How does a small helical protein grip a surface where exposed tyrosine rings, small alanine and glycine residues, and charged side chains lie close together? That is the problem posed by this site on a PadR family transcriptional regulator from Prauserella. A binder has to cover the nonpolar parts while giving polar groups a substitute for the water they lose.

Target sequence: MEISQLLKGVLDLAVLAVLSEEDGYGYDVLRRLRQAGLDEVGDASVYGTLRRLYKAGLLASYVVASEEGPHRKYYSVNEQGRARLAESAKTWQTFATTMNSLLGDAR

Starting binder, a 72-residue miniprotein: MVTEKELREQYKDLPLSDAGDFIEDLIMDTGADTEEDRFKIRVAFEYFLENAKEKDPKLYEKLKKEKEKFKQ

The two are predicted to dock like this:
């Protein structure tokens, strides 16, 4: 099983976690996910996730104009998104504990 | 260096209805500054034009227009 397949199940959580630390635009979020060790995450996955979270009412967006560079659409986690992150983080903690226990028994 | 095959594999997971916004965001965020960024954007246009041609003529025409603007 490749890490990219594992990631598909938790990409929403990972993106919310990154944005909860600091607002970001799509490419910035991609970069931060890769710096955290998710090297195989792709552009389409991140941008699709951002759009999905935004349509679900979990993100707000704003455009930052630049004098000489690209205009960038930044995302921020709103109150509903922070609640979803907290709930999902709890679910992840339970899942990770269960998996670690199972895998530890295989040693 | 990312390959066209790898890019197309990534893009096939994105809903066709998101194609226009995805390409616009990619152009906006990167500024199409590097050869790799321009390659990614070109492949995205090609991939989604191919897939929109019969399934979503409205999207196809929109993407065609945006592709011509990008080349200029």
């Amino acid at each position: 099983m490749e890490i990219s397949q594992l990631l598909k199940g938790v990409l929403d959580l990972a993106v919310l976690a990154v944005l909860s630390e600091e607002d970001g635009y799509g490419y910035d979020v991609l970069r931060r996910l890769r710096q955290a060790g998710l090297d195989e995450v792709g552009d389409a996955s991140v941008y699709g996730t951002l759009r999905r979270l935004y349509k679900a009412g979990l993100l707000a967006s704003y455009v930052v104009a630049s004098e000489e560079g690209p205009h960038r659409k930044y995302y921020s986690v709103n109150e509903q998104g922070r609640a979803r992150l907290a709930e999902s983080a709890k679910t992840w903690q339970t899942f990770a504990t269960t998996m670690n226990s199972l895998l530890g028994d295989a040693r | 260096m990312v390959t066209e095959k790898e890019l197309r594999e990534q893009y096939k997971d994105l809903p066709l209805s998101d194609a226009g916004d995805f390409i616009e965001d990619l152009i906006m965020d990167t500024g199409a500054d590097t050869e790799e960024d321009r390659f990614k954007i070109r492949v995205a246009f090609e991939y989604f034009l191919e897939n929109a041609k019969e399934k979503d003529p409205k999207l196809y025409e929109k993407l065609k227009k945006e592709k011509e603007k990008f080349k200029q």

All structures and binding outcomes here are computed, not measured. Each variant is compared with the parent, the best design so far, and swaps are always in the binder.

## Variant 1: D21E+D25Q

Problem: On binder helix 2, D21 forms a salt bridge with target R51, while D25 pairs with target K73 and rests against Y47. Should I prioritize D21E+D25Q when choosing binders to make?

Solution: There is no particular reason to, as predicted binding is about unchanged. E21 keeps its salt bridge. Q25 keeps the ring contact without the charge pair, and binder Q10 loses a hydrogen bond. These losses appear tolerable, but the parent stays.

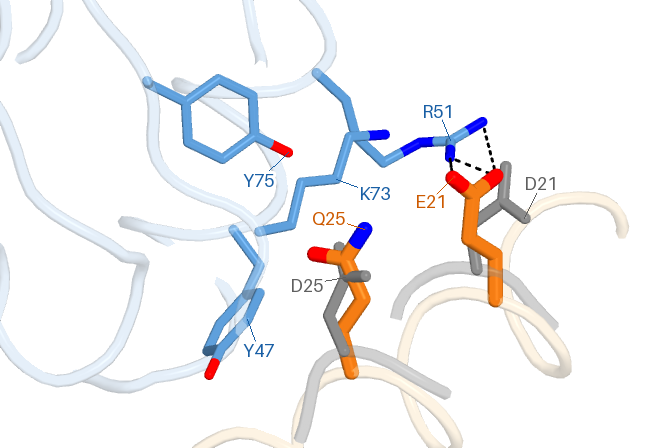
D21E+D25Q near target Y47, R51 and K73, with old side chains gray, new ones orange and target residues blue. Throughout, dashed lines are the polar contacts of just the one model drawn; the description keeps to bonds found in a majority of the models.

## Variant 2: F22M

Problem: Binder F22, on helix 2, lies against target D43, A44 and Y47. Say whether F22M raises binding.

Solution: It doesn't; it lowers predicted binding and is dropped. The variant has no reliable modelled placement, so one can only suspect that flexible methionine replaces a flat ring poorly.

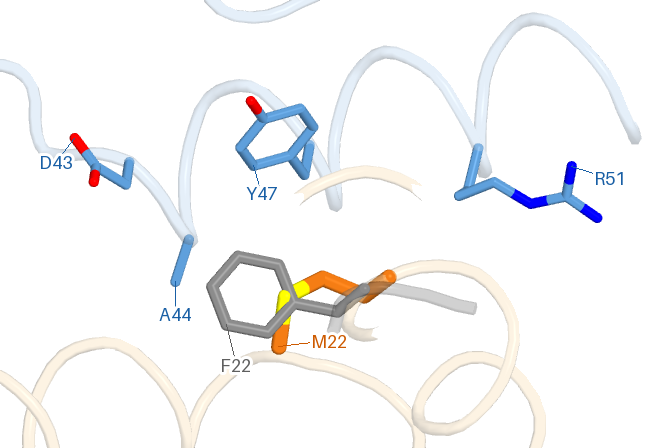
F22M beside target D43, A44, Y47 and R51.

## Variant 3: L26F

Problem: Binder L26, on helix 2, only grazes target D43 and Y47. Does L26F weaken the interaction?

Solution: No, the predicted interaction tightens greatly, and this variant becomes the parent. F26 sits against both residues and also reaches target Y27. The larger ring probably fills space by the tyrosines that leucine leaves open.

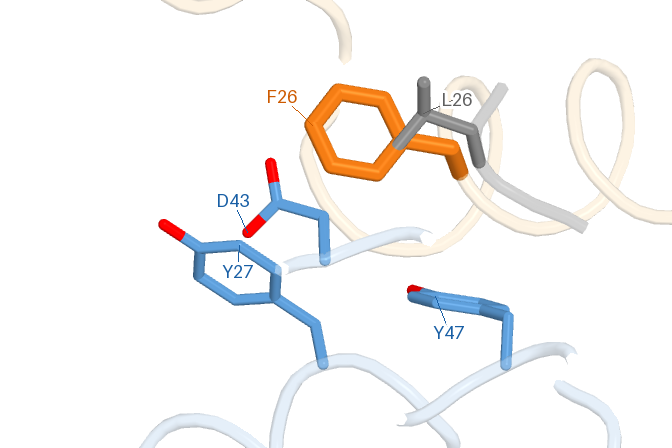
L26F with target Y27, D43 and Y47.

## Variant 4: Q10Y

Problem: Binder Q10, on helix 1, touches target G42 and hydrogen-bonds to the backbone of target D43. Could Q10Y give a tighter hold?

Solution: No, the modelled hold is far looser, and the parent stays. Y10 still touches G42 but lacks the hydrogen bond. A bulky ring seems ill suited to presenting a polar group to this stretch of backbone.

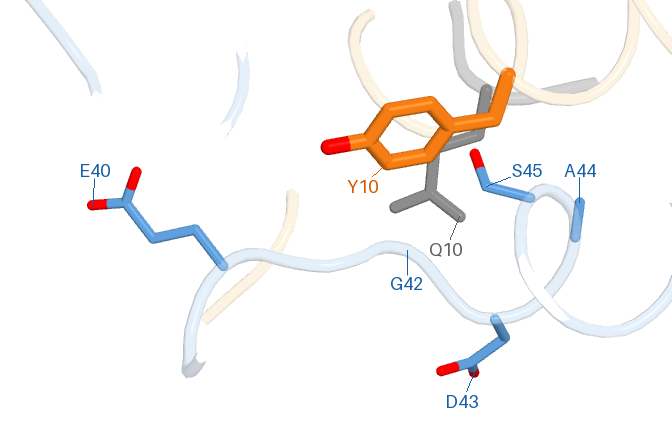
Q10Y near target G42, D43, A44 and S45.

## Variant 5: T30F

Problem: Binder T30, on helix 2, contacts target Y27. I'm deciding whether to order T30F. Does it bind better or worse than the parent?

Solution: Far worse by prediction, so threonine stays. No dependable bound structure emerges to explain the drop, though a ring may be too large for the space beside Y27.

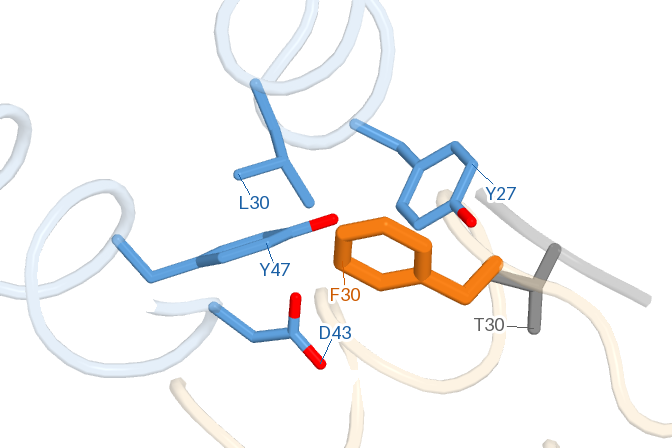
T30F laid onto the parent's pose, with target Y27, L30, D43 and Y47.

## Variant 6: L14H

Problem: Binder L14, in the loop between helices 1 and 2, brushes target A44 and G48. True or false: L14H would cost some binding.

Solution: True; much of the predicted binding is lost, and the swap is discarded. The new contacts are too uncertain to read. A rigid, polar ring may fit this loop less well than leucine does.

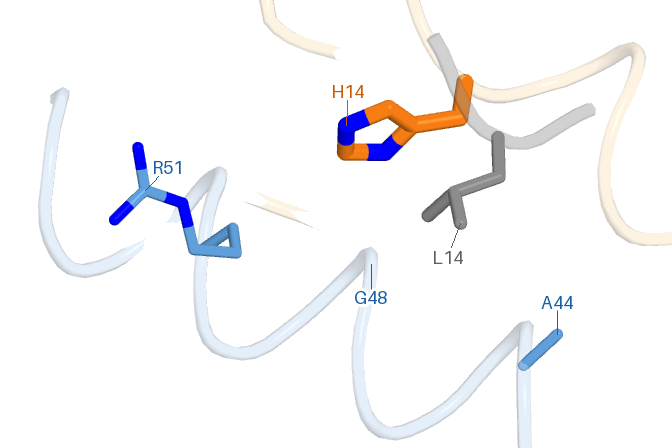
L14H beside target A44, G48 and R51.

## Variant 7: D13E+M28Q

Problem: Binder D13, on helix 1, has no lasting target contact, and M28, on helix 2, leans on target H71. Should I prioritize D13E+M28Q?

Solution: Yes; predicted binding rises, and both swaps enter the parent. E13 just reaches target K8 and S45, and Q28 meets target P70. Binder L14 and D29 also settle against target A44 and Y47, respectively. Better overall seating may explain the gain, but neither swap can be credited alone.

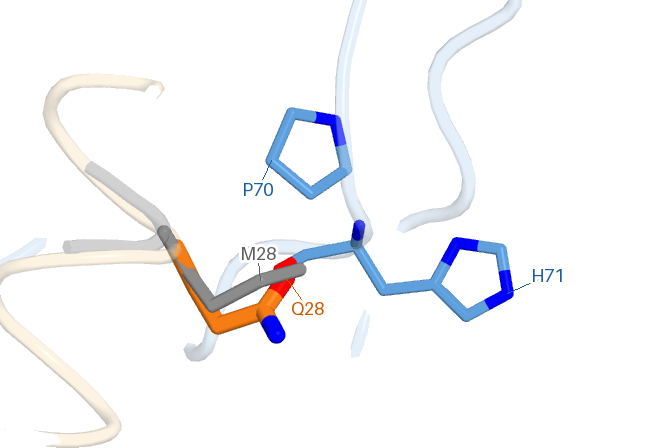
M28Q with target P70 and H71.

## Variant 8: D21K+F22W

Problem: Binder D21 touches target R51 and pairs with its charge, while neighboring F22 covers target A44 and Y47. Say whether D21K+F22W raises binding.

Solution: It doesn't; computed binding falls sharply, and the parent stays. The complex cannot be placed with confidence. Lysine might repel R51, or tryptophan might crowd the interface, and this pair cannot separate the two.

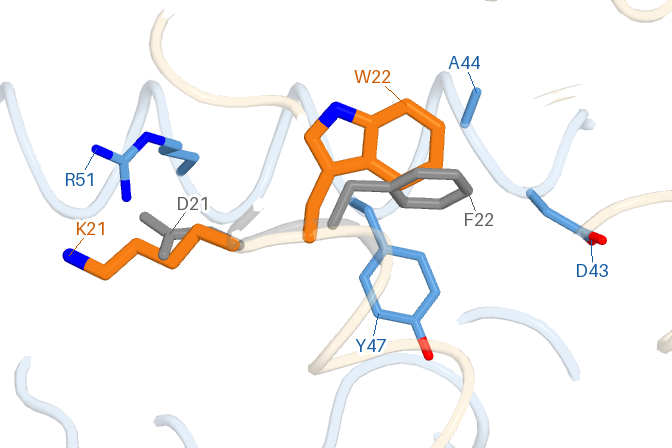
D21K+F22W near target D43, A44, Y47 and R51.

## Variant 9: E6Q

Problem: Binder E6, on helix 1, makes no persistent contact with the target. Does E6Q weaken the interaction?

Solution: No, the predicted interaction is essentially unaffected. Q6 also stays clear of the target, which probably explains why removing the charge matters so little. The swap is not kept.

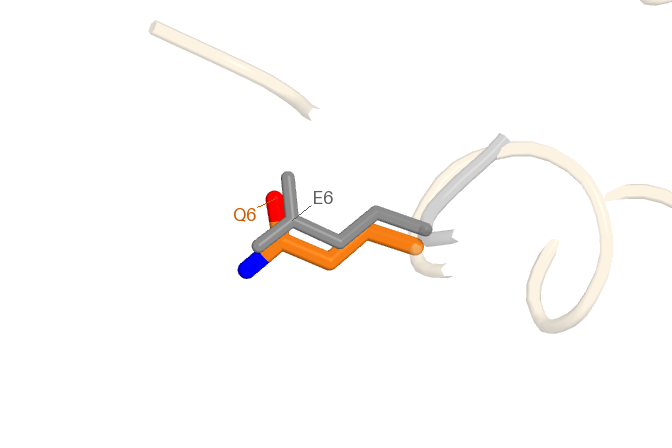
E6Q, with no target residue close enough to draw.

## Variant 10: L14W

Problem: In the current parent, loop residue L14 rests on target A44. Could L14W give a tighter hold?

Solution: No, a much looser hold is predicted, so leucine stays. W14 spreads across target A44, Y47, G48 and R51, while binder Q28 leaves target P70. More contact need not mean a better fit, and the large ring may shift how the binder sits.

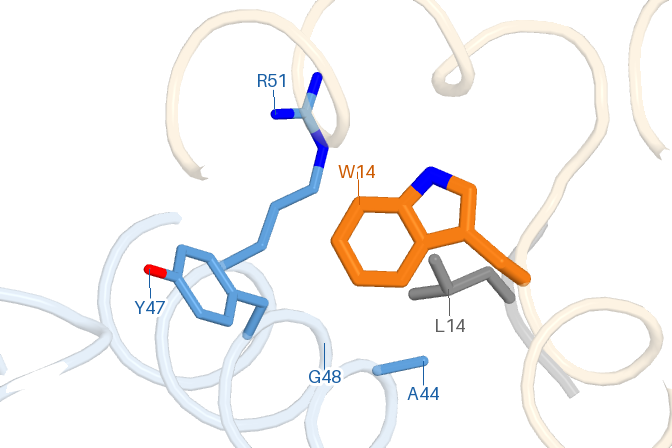
L14W with target A44, Y47, G48 and R51.

## Variant 11: D21Q

Problem: Binder D21 lies against target R51 in a salt bridge. If I order D21Q, will it bind better or worse than the parent?

Solution: Neither; predicted binding is about the same, and the parent stays. Q21 touches R51 without the charge pair, and binder L14 and Q28 lose their contacts with target A44 and P70. The salt bridge seems to add little, perhaps because water competes for both charges.

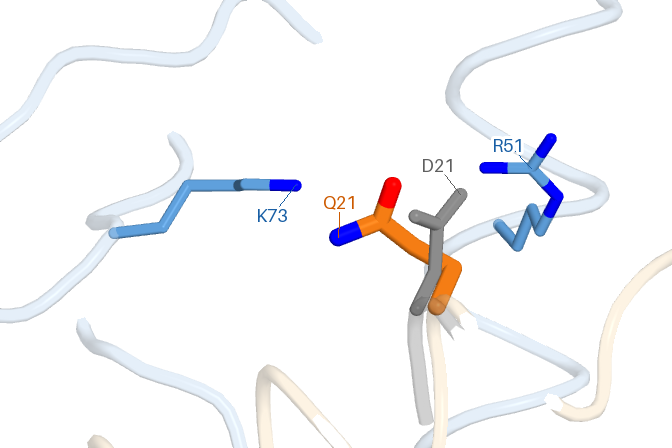
D21Q near target R51 and K73.

## Variant 12: D21N

Problem: Asparagine is a neutral counterpart of binder D21, the partner of target R51. True or false: D21N would cost some binding.

Solution: False; predicted binding is retained, though the swap is not adopted. N21 still touches R51, while binder L14 slips off target A44. This again suggests that the negative charge here is dispensable.

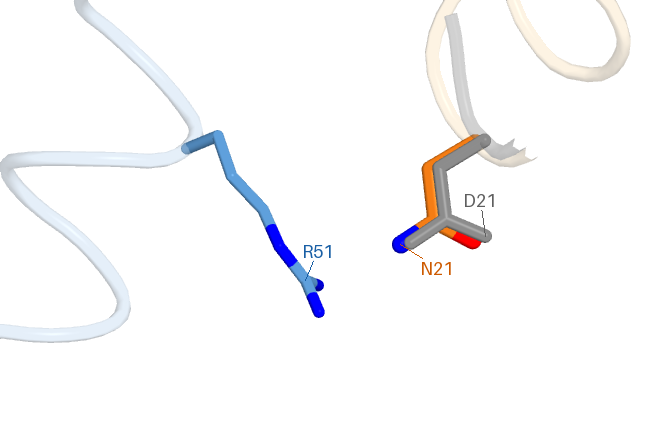
D21N beside target R51.

## Variant 13: F22M

Problem: Binder F22 contacts target A44 and Y47, now in a parent with F26 one helical turn away. Should I prioritize F22M in this setting?

Solution: No, deprioritize it; predicted binding falls. M22 keeps Y47 but misses A44, and binder Q28 loses target P70. The nearby F26 apparently cannot stand in for the ring at position 22, which stays.

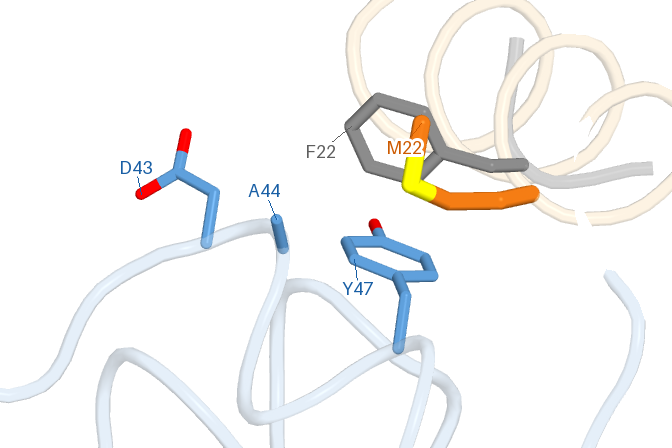
F22M with target D43, A44 and Y47.

## Variant 14: F22L+F26Y

Problem: Binder F22 covers target A44 and Y47, and binder F26 meets target Y27, D43 and Y47. Say whether F22L+F26Y raises binding.

Solution: It doesn't; modelled binding drops steeply, and both phenylalanines stay. Y26 keeps its neighbors and adds a hydrogen bond to D43, but L22 loses A44. Binder Q10 gains that contact, while Q28 loses target P70. Losing the ring at 22 plausibly contributes, as with methionine, but burying a hydroxyl at 26 could also be costly.

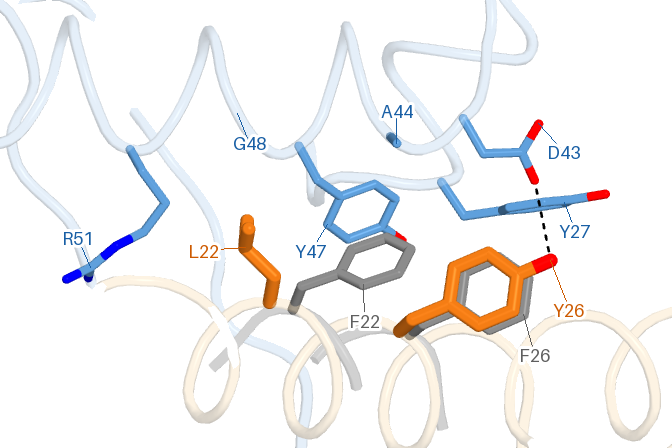
F22L+F26Y near target Y27, D43, A44 and Y47.

## Variant 15: Q10D

Problem: Binder Q10 sits against target G42 and hydrogen-bonds to the backbone of target D43. Does Q10D weaken the interaction?

Solution: No, the predicted interaction tightens, and Q10D joins the parent. D10 touches target G42 and A44 and hydrogen-bonds to the target backbone at D43, A44 and S45, as well as the S45 side chain. Aspartate probably caps the start of this target helix, where free backbone NH groups welcome a negative charge. Elsewhere, binder F22 gains D43, binder L14 loses A44, and binder K40 nears the like-charged target R34.

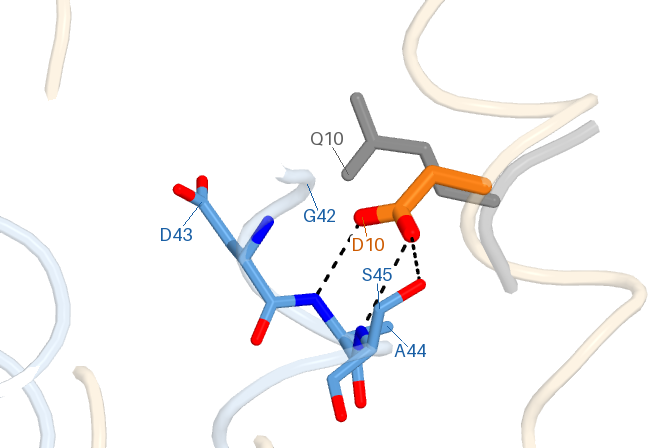
Q10D with target G42, D43, A44 and S45.

## Variant 16: Y11F+D25Q

Problem: Binder Y11, on helix 1, contacts target A44, while D25 touches target Y47 and pairs with K73. Could Y11F+D25Q give a tighter hold?

Solution: No, the predicted hold stays similar, and neither swap is kept. F11 still meets A44, suggesting that the hydroxyl is unnecessary. Q25 stays on Y47 and trades the salt bridge for a hydrogen bond to target Y75.

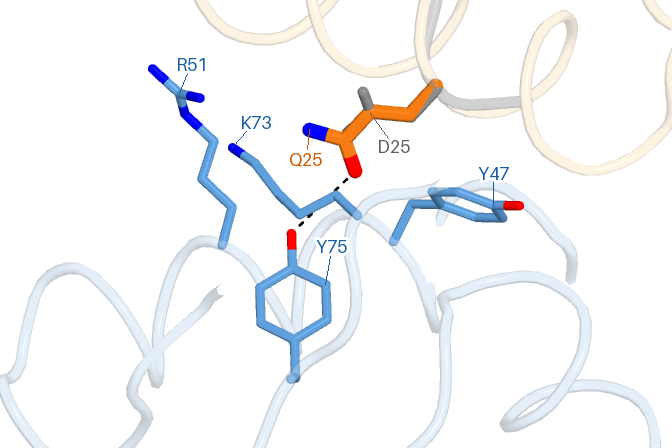
D25Q, one swap of the pair, near target Y47, K73 and Y75.

## Variant 17: L7I+Y11W

Problem: On binder helix 1, L7 skims target D43 and Y11 rests on target A44. I'm considering ordering L7I+Y11W. Does it bind better or worse than the parent?

Solution: Much worse, by prediction, so the parent stays. I7 has no steady target contact, and W11 still touches A44. Binder L14 regains A44 as F22 loses D43. These modest shifts don't explain so large a drop, and either swap could be responsible.

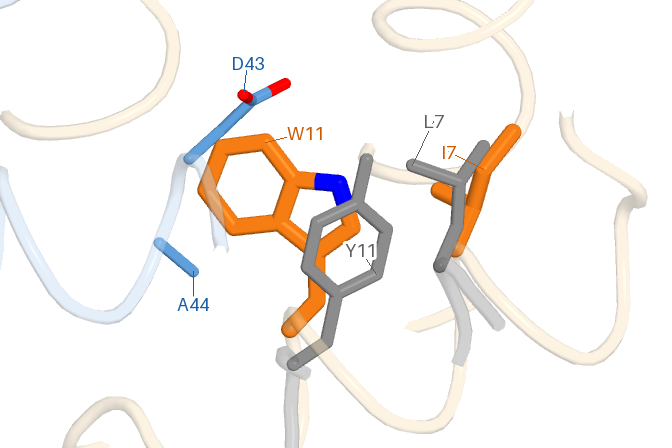
L7I+Y11W beside target D43 and A44.

## Variant 18: D25Q

Problem: Binder D25 lies against target Y47 and forms a salt bridge with target K73. True or false: D25Q alone would cost some binding.

Solution: False; computed binding is retained, and the parent is unchanged. Q25 again touches Y47 and hydrogen-bonds to target Y75. Either that bond offsets the lost charge pair, or the pair contributes little.

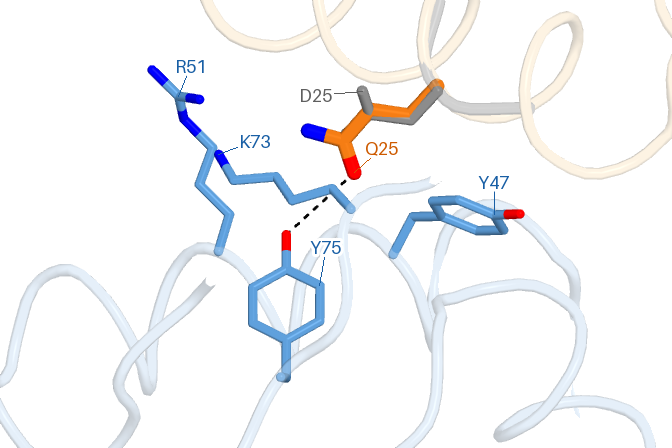
D25Q with target Y47, R51, K73 and Y75.

## Variant 19: D21W

Problem: Binder D21 meets the target through its salt bridge with R51. Should I prioritize the much bulkier D21W?

Solution: There is no particular reason to; predicted binding is about unchanged, and aspartate stays. W21 lies against target Y47 and R51 without a salt bridge. The position probably has room for quite different side chains.

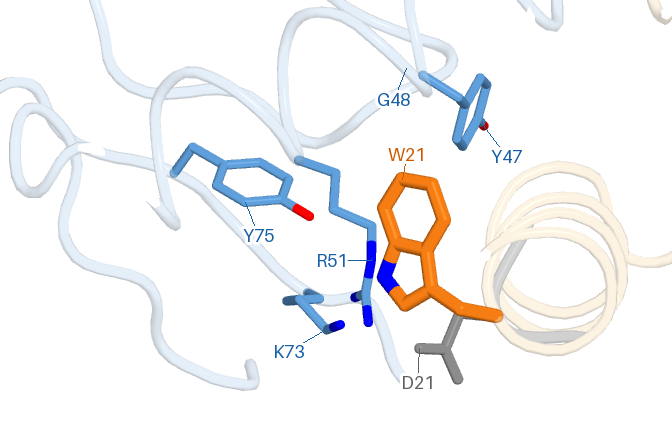
D21W near target Y47, G48, R51 and K73.

## What this target wants

The best design carries Q10D+D13E+L26F+M28Q. It is predicted to bind far better than the start, with a confidently modelled interface.

Final sequence: MVTEKELREDYKELPLSDAGDFIEDFIQDTGADTEEDRFKIRVAFEYFLENAKEKDPKLYEKLKKEKEKFKQ

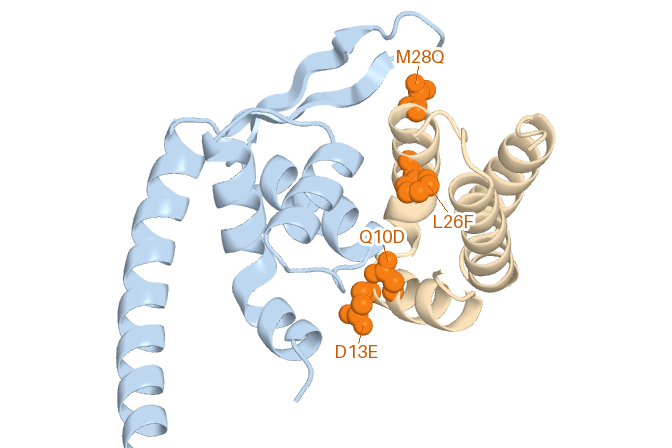
The final complex, with the target pale blue, the binder pale orange and the side chains of Q10D+D13E+L26F+M28Q as orange spheres.

The predictions favor phenylalanines at binder positions 22 and 26, together covering target Y27, D43, A44 and Y47, and a short acidic side chain at position 10 to meet the target backbone from D43 to S45. Binder E13 and Q28 are supported only as a pair. Binder D29 hydrogen-bonds with target G26, Y27, Y47 and R72, and binder D18 and K40 pair with target R51 and D43, respectively, but no swap tests them.

The predictions are relaxed about the charge pairs at binder positions 21 and 25, where neutral amides serve about as well, and they accept either tyrosine or phenylalanine at 11. They favor keeping leucine at 14 and threonine at 30, and avoiding rings at 10, 14 and 30 and methionine at 22. D21K+F22W, F22L+F26Y and L7I+Y11W are strongly disfavored as combinations. Added bulk is predicted to pay off at position 26, where there appears to be space to fill.